# Mutations in a minibinder against a DUF3077 domain-containing protein

The target is a DUF3077 domain-containing protein from Pasteurellaceae.

Target sequence: MTNQIPTHCALSLKNTGKLNSAIERAKAILTLIRNDGADSENLENGAFYTSEDVIRTALGVASDLLEQAEQSSKVDFYLTREGKGNE

Starting binder sequence: SEDEEELREILDLYEKDPEKAPKALAEFYKRFKKRNPKASDEQVQMLIAMVINMSPGFKVIEFDPDGSAANFDAALEENFGEEFLRDFRAFLAQ

Backbone model:
Amino acid sequence: MTNQIPTHCALSLKNTGKLNSAIERAKAILTLIRNDGADSENLENGAFYTSEDVIRTALGVASDLLEQAEQSSKVDFYLTREGKGNE
Amino acid sequence: SEDEEELREILDLYEKDPEKAPKALAEFYKRFKKRNPKASDEQVQMLIAMVINMSPGFKVIEFDPDGSAANFDAALEENFGEEFLRDFRAFLAQ
Repeated sequence: MTNQIPTHCALSLKNTGKLNSAIERAKAILTLIRNDGADSENLENGAFYTSEDVIRTALGVASDLLEQAEQSSKVDFYLTREGKGNE
Repeated sequence: SEDEEELREILDLYEKDPEKAPKALAEFYKRFKKRNPKASDEQVQMLIAMVINMSPGFKVIEFDPDGSAANFDAALEENFGEEFLRDFRAFLAQ
């Protein structure tokens, strides 16, 4: 068993790259969606310029990217000497 | 959607035969505007940017809808190079 909580962790260069890339792309997709049809002349229709089907696909891709980022940010925790190796 | 599929095919073409891709993109642009006669340049450009951003092999495009054709052109140049942009604009102008 473990009787202390790890205070440190490291994110690999590979996972750091995956995290940063996924965040950047998800943000770019969401920005395009947020600004789609934001012109004041189009506000009265309340609709996106881009078709609903493409918007839903893009939201799905953005959601998957955020899940990927979340997984890339997780670390394993070490167990203490009493639980040597793993608990 | 048919438009998303056509754009994905153009991105595939760029990877396989990049010299042909500018014409293909210009032809898509013209066909889209013909099928959607009320569509603005902003609308087709946002669609292109969206599909590129959904494609992990390409650089992310930050496209500001208040921006100009210059923002779109810069994004095309960054992803595909100056020659691609020049050819795209030339074919589009035909």

All structures and outcomes here are computational predictions, and none has been confirmed by experiment.

## Trial 1: E4F+V60E

The binder's Glu4, in helix 1, rests against target Thr57, and its loop residue Val60 lies against target Glu24 and Arg25. For the E4F+V60E variant, predicted affinity declines sharply, and the starting design remains the current lead. No reliable complex emerges. Repulsion between the new Glu60 and target Glu24 is plausible, but the bulky Phe4 may also contribute.

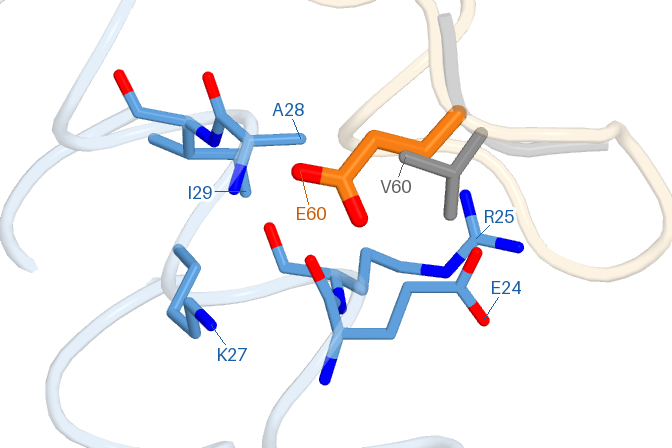
V60E overlaid on the earlier pose, with the old side chain gray, the new one orange and target Glu24, Arg25 and Ala28 blue. Each close-up shows one of several predicted models, with close polar atoms joined by dashes; the text goes by what most predictions agree on, which may be fewer bonds.

## Trial 2: Q43D+D64G

Binder Gln43, in helix 3, contacts target Tyr49 and hydrogen-bonds to its backbone, while loop residue Asp64 has no consistent partner on the target. Altered by Q43D+D64G, the binder is predicted to grip more tightly, and this variant becomes the current lead.

Asp43 bonds instead to the backbone of target Ser51, and the binder shifts. Its Met46 gains target Thr50 and Val54, its Met50 leaves target Leu32 and Ile33 for Thr57, and its Met54 loses that threonine. Gly64 only grazes target Asn35. A short carboxylate may suit the backbone at Ser51, although the flexibility of glycine could also assist the shift.

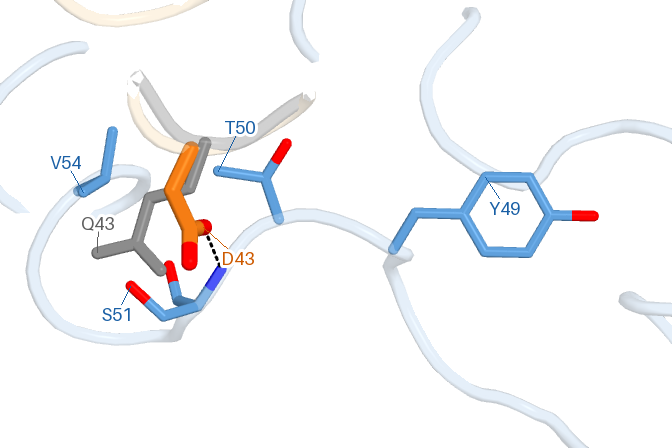
Q43D near target Tyr49, Thr50, Ser51 and Val54, with the old binder overlaid on the new pose.

## Trial 3: E4R+M46W

Binder Glu4 now just brushes target Val61, whereas Met46, in helix 3, nestles among target Leu32, Asp36, Thr50 and Val54. The computed verdict on E4R+M46W is a large loss. The binder cannot be placed with confidence. Tryptophan may be too large and rigid for the space methionine fills, though Arg4 is not tested separately.

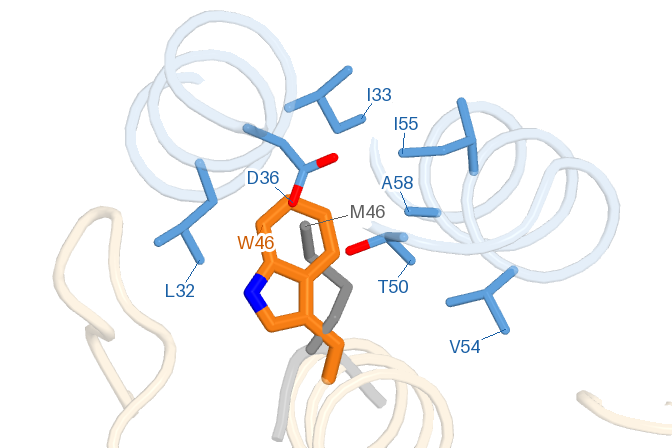
M46W among target Leu32, Asp36, Thr50 and Val54.

## Trial 4: A49I+M50Q

In the binder's helix 3, Ala49 meets target Leu32, and Met50 covers target Thr57, Ala58 and Val61. The A49I+M50Q change seems to hurt predicted binding badly, leaving no dependable pose. Glutamine would bring a polar amide onto a largely nonpolar surface, and isoleucine might crowd target Leu32; either could account for the loss.

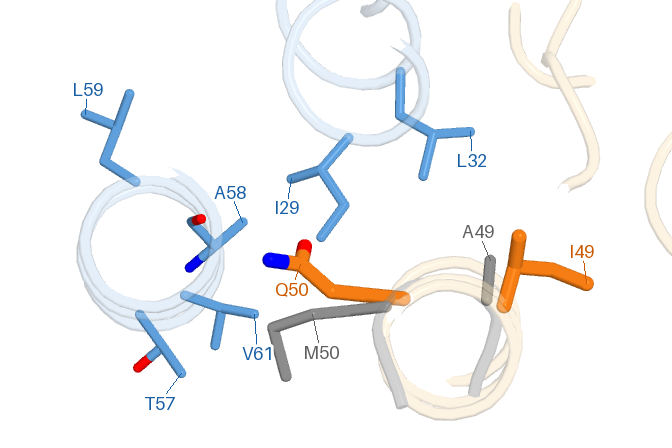
A49I+M50Q overlaid on the earlier pose, near target Leu32, Thr57, Ala58 and Val61.

## Trial 5: A49Q+N53L

Binder Ala49 faces target Leu32. One helical turn along, Asn53 touches target Ile29 and hydrogen-bonds through its own backbone to target Arg25. Calculations indicate that A49Q+N53L strongly disfavors complex formation, and the bound arrangement becomes uncertain. Leucine could in principle keep a backbone bond, so side-chain fit at either position is a likelier cause.

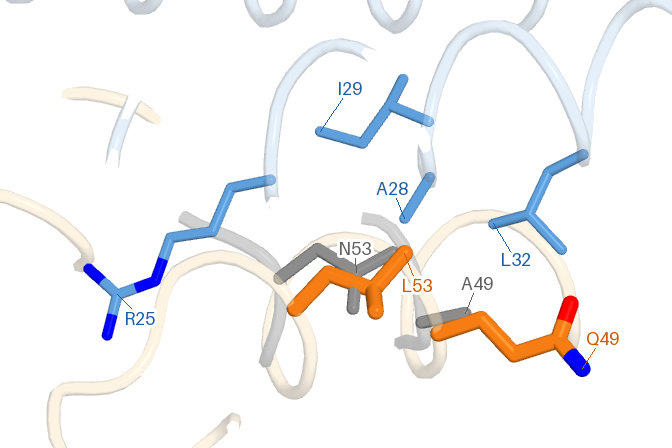
A49Q+N53L beside target Arg25, Ala28, Ile29 and Leu32.

## Trial 6: E4L+E62T

Binder Glu4 skims target Val61, and loop residue Glu62 lies across target Ala28 and Thr31. For the E4L+E62T variant, modelled affinity declines.

Leu4 reaches target Thr57, but Thr62 keeps only a faint contact with target Ala28. The binder also loses the hydrogen bonds from its Asp43 to target Ser51 and from its Phe63 to target Asn35, and its Val60 leaves Ala28. Threonine may be too short to steady the loop, or Leu4 may tilt the binder.

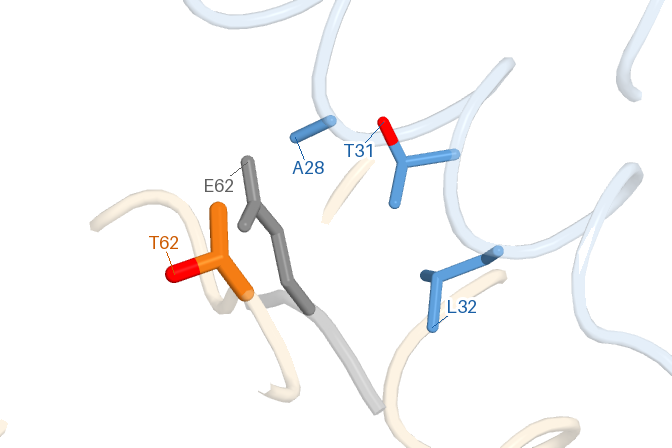
E62T next to target Ala28, Thr31 and Leu32.

## Trial 7: E4S+M50V

Binder Glu4 is marginal to the interface, near target Val61, while Met50 sits centrally against target Thr57, Ala58 and Val61. With E4S+M50V, the binder's predicted grip tightens greatly, and both mutations pass into the current lead.

Ser4 makes no lasting contact with the target. Val50 keeps target Ala58 and Val61 and exchanges Thr57 for Ile29. A compact hydrophobic side chain probably fits this nonpolar patch well and has less mobility to lose than methionine, although the share owed to Ser4 is unknown.

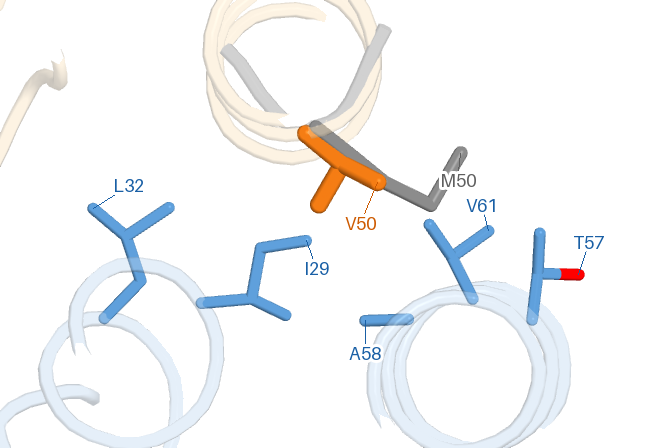
M50V among target Ile29, Thr57, Ala58 and Val61.

## Trial 8: M46I+M54E

On the binder's helix 3, Met46 spans target Leu32, Asp36, Thr50 and Val54, and Met54 leans on target Val61. The prediction for M46I+M54E is a heavy loss.

Ile46 keeps its partners except Asp36, Glu54 still meets Val61, and binder Pro65 leaves target Ala38. Pressing a charge against valine is probably costly, and the shorter reach of isoleucine may add to that cost.

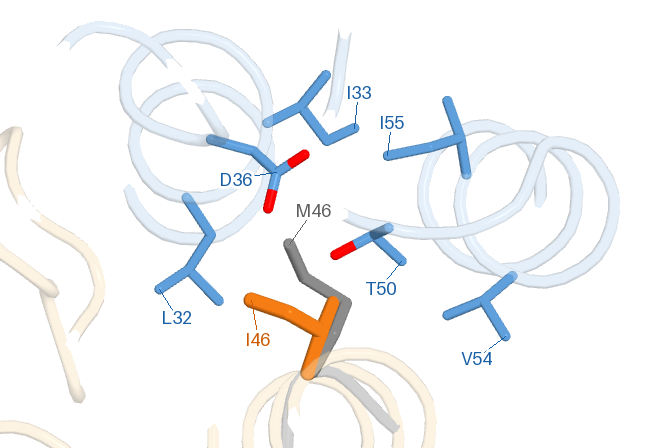
M46I surrounded by target Leu32, Asp36, Thr50 and Val54.

## Trial 9: D43G+V60S

In the current lead, Asp43 hydrogen-bonds to the backbone and side chain of target Ser51 and touches target Val54. Binder Val60 contacts target Glu24, Arg25 and Ala28. The D43G+V60S change appears to do severe harm to modelled binding.

Gly43 merely grazes target Thr50, and Ser60 retains only Glu24. Binder Met46 gains target Ile33 and Ile55, while Pro65 loses target Ala38. The extra packing apparently cannot make up for what the smaller residues give up.

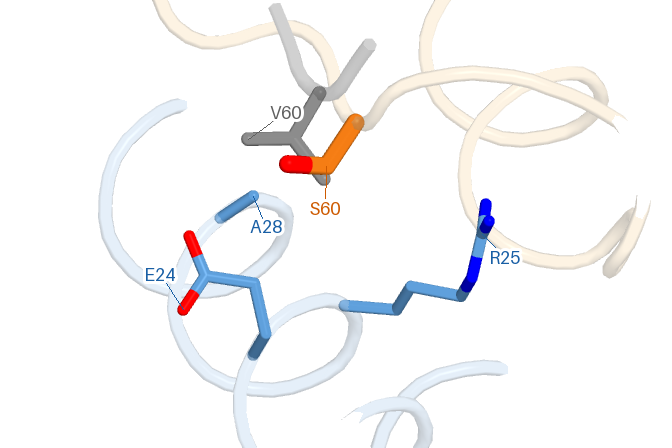
V60S beside target Glu24, Arg25 and Ala28.

## Trial 10: N53Q+F63Y

Binder Asn53 engages target Arg25 and Ile29. In the binder's loop, Phe63 rests on target Leu32, and its backbone bonds to target Asn35. By calculation, N53Q+F63Y makes complex formation far less favorable, with no trustworthy pose. Both substitutions are conservative, which suggests that at least one site has little room for an added methylene or hydroxyl group.

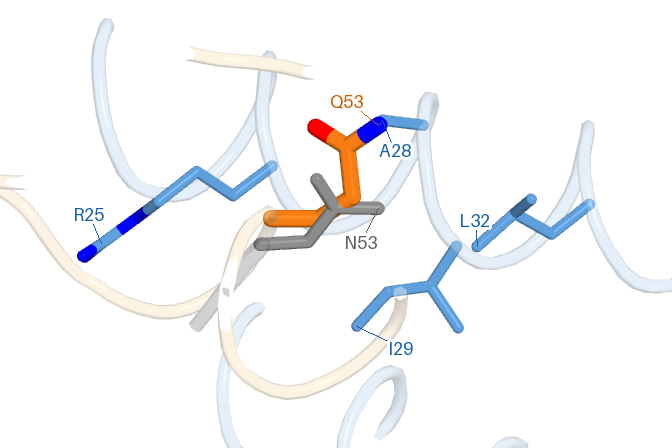
N53Q near target Arg25, Ala28, Ile29 and Leu32.

## Trial 11: I52Q+P56E

Binder Ile52, in helix 3, and Pro56, in the following loop, each make only glancing contact with target Arg25. For the I52Q+P56E variant, expected affinity falls steeply, and no clear binding mode is found. Such slight contacts do not explain the result. The original residues may instead shape the stretch of binder backbone that bonds to Arg25.

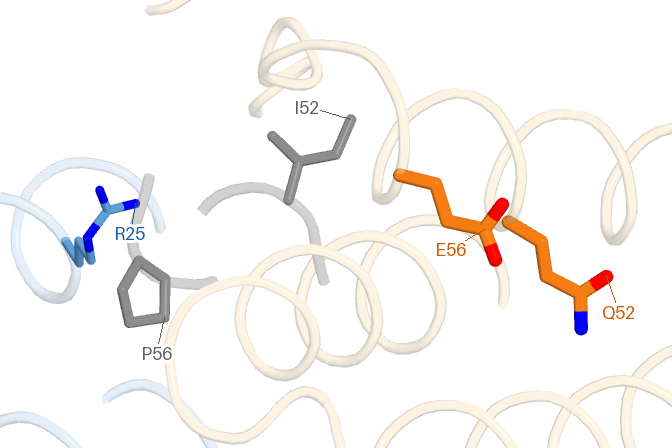
I52Q+P56E overlaid on the earlier pose, beside target Arg25.

## Trial 12: I61A+F63S

In the binder's loop, Ile61 lightly touches target Ala28 and Leu32, and Phe63 contacts target Leu32 and Asn35. Once I61A+F63S is introduced, the modelled grip loosens drastically, and the binder's position is unresolved. Removing this much hydrophobic bulk may uncover target Leu32 or unsettle the loop itself.

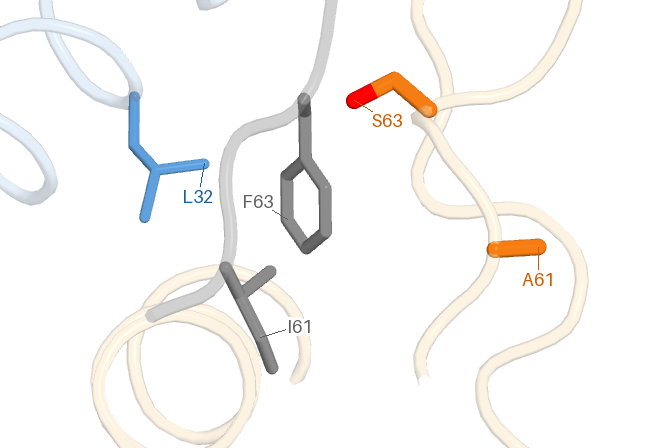
I61A+F63S next to target Leu32.

## Trial 13: D43L+P65Q

Binder Asp43 bonds to target Ser51, and loop residue Pro65 sits against target Ala38. The computed verdict on D43L+P65Q is a major loss, without a credible complex. Leucine's side chain cannot form hydrogen bonds, which offers a likely reason, though an effect of Gln65 cannot be excluded.

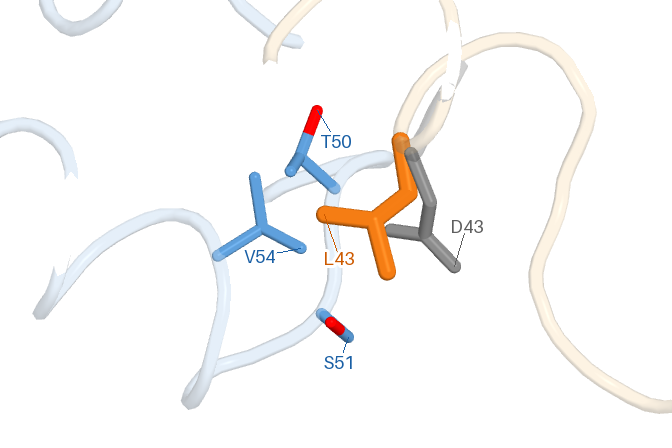
D43L overlaid on the earlier pose, near target Thr50, Ser51 and Val54.

## Trial 14: E42D+D43E

In the binder's helix 3, Glu42 brushes target Tyr49 and Thr50, while Asp43 holds target Ser51 and Val54. The E42D+D43E swap seems to weaken predicted binding greatly.

Asp42 remains peripheral. Glu43 touches target Thr50 and bonds to the side chain of Ser51, but no longer to its backbone. Binder Leu47 gains target Val54, while binder Ala49, Val60 and Pro65 lose target Leu32, Ala28 and Ala38, respectively. With charge unchanged, side-chain length is the probable cause.

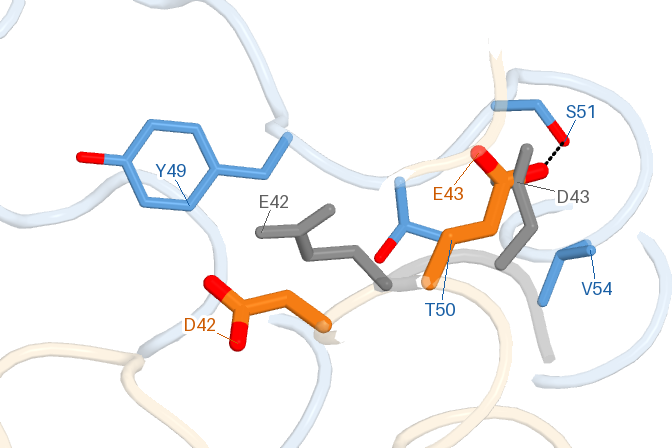
E42D+D43E beside target Tyr49, Thr50, Ser51 and Val54.

## Trial 15: D43W+N53S

Toward opposite ends of the binder's helix 3, Asp43 meets target Ser51 and Val54, and Asn53 meets target Arg25 and Ile29. Calculations indicate that D43W+N53S heavily disfavors the complex, and they yield no convincing pose. Tryptophan is unlikely to reproduce the carboxylate's bonds, and serine may be too small to reach Ile29.

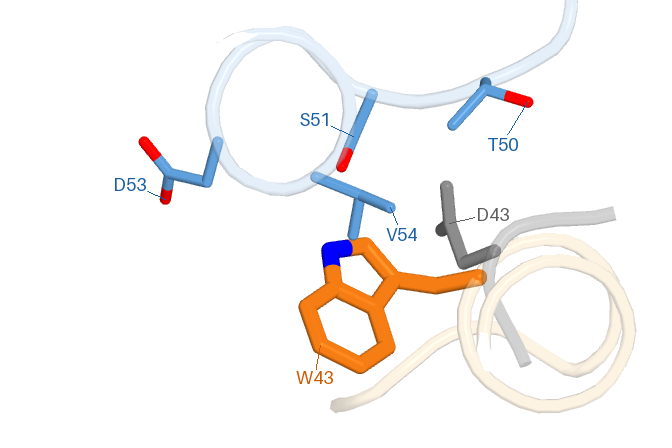
D43W overlaid on the earlier pose, near target Thr50, Ser51, Asp53 and Val54.

## Trial 16: E42Q+P65G

Binder Glu42 lies at the edge of target Tyr49 and Thr50, and Pro65 contacts target Ala38. For the E42Q+P65G variant, predicted affinity holds roughly steady, and the current lead is retained.

Gln42 hydrogen-bonds to target Asp36 and Thr50 and settles against Tyr49 and Thr50. The backbone of Gly65 bonds to that of target Asn35 and Gly37, but binder Phe63 loses its bond to Asn35. The gains may be offset by lost contacts and a more flexible loop.

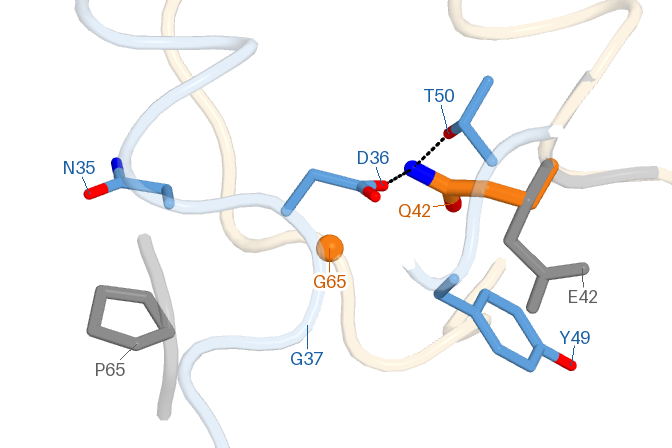
E42Q+P65G near target Asn35, Asp36, Gly37, Tyr49 and Thr50, with the old binder overlaid on the new pose.

## Trial 17: D43E+F63M

Binder Asp43 bonds to target Ser51, and Phe63 engages target Leu32 and Asn35. Carrying D43E+F63M, the binder is expected to hold the target far more loosely.

Met63 preserves the contacts of phenylalanine, but Glu43 again bonds to the Ser51 side chain without bonding to its backbone. Binder Met46 trades target Asp36 and Val54 for Ile33. The parallel with trial 14 suggests that glutamate is too long here, although neither trial isolates it.

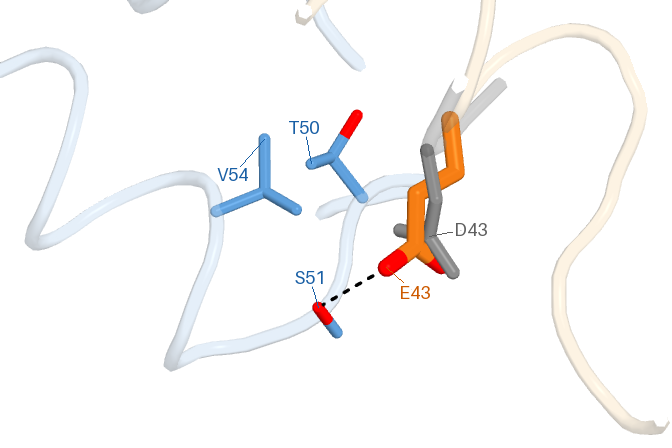
D43E beside target Thr50, Ser51 and Val54.

## The final design and what the target favors

The best design comes from trial 7 and carries E4S+Q43D+M50V+D64G. It is predicted to bind far better than the starting design, with a confidently modelled interface.

Final binder sequence: SEDSEELREILDLYEKDPEKAPKALAEFYKRFKKRNPKASDEDVQMLIAVVINMSPGFKVIEFGPDGSAANFDAALEENFGEEFLRDFRAFLAQ

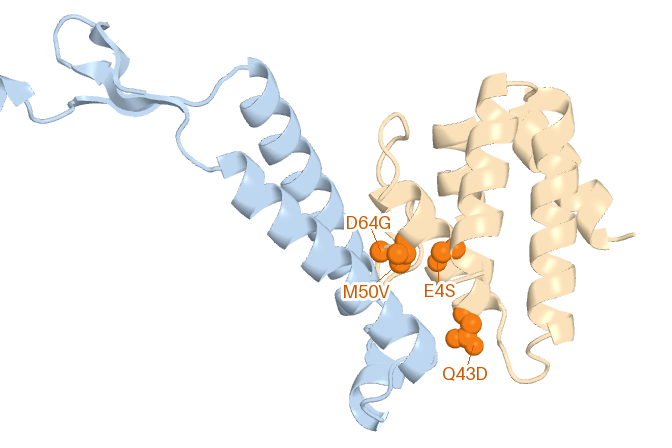
The final complex, with the target pale blue, the binder pale orange and the side chains that differ from the start as orange spheres.

The binder's helix 3 and the loop after it carry the interface. Because mutations come in pairs throughout, the preference at any single position is an inference.

Along the helix, the predictions favor aspartate at position 43, whose length suits both the backbone and side chain of target Ser51. They favor flexible methionine at 46, between target Leu32 and Val54, and small alanine at 49. Compact, nonpolar valine at 50 suits target Ile29, Ala58 and Val61, with asparagine at 53 and methionine at 54 alongside.

The backbones of binder Asn53, Ser55 and Phe58 bond to target Arg25, so nearby Ile52 and Pro56 may be worth keeping for the shape they give. Further along the loop, the predictions favor hydrophobic Val60 against target Glu24, Arg25 and Ala28, long Glu62 across target Ala28 and Thr31, and Phe63 on target Leu32. Binder Pro65 meets target Ala38, but glycine is tolerated there together with Gln42. Small residues are accommodated at peripheral binder positions 4 and 64.

The predictions argue against lengthening or removing the binder's carboxylate at 43, adding bulk at 46 or 49, placing polar or charged groups at 50, 54 or 60, and replacing Asn53 or Phe63, even conservatively.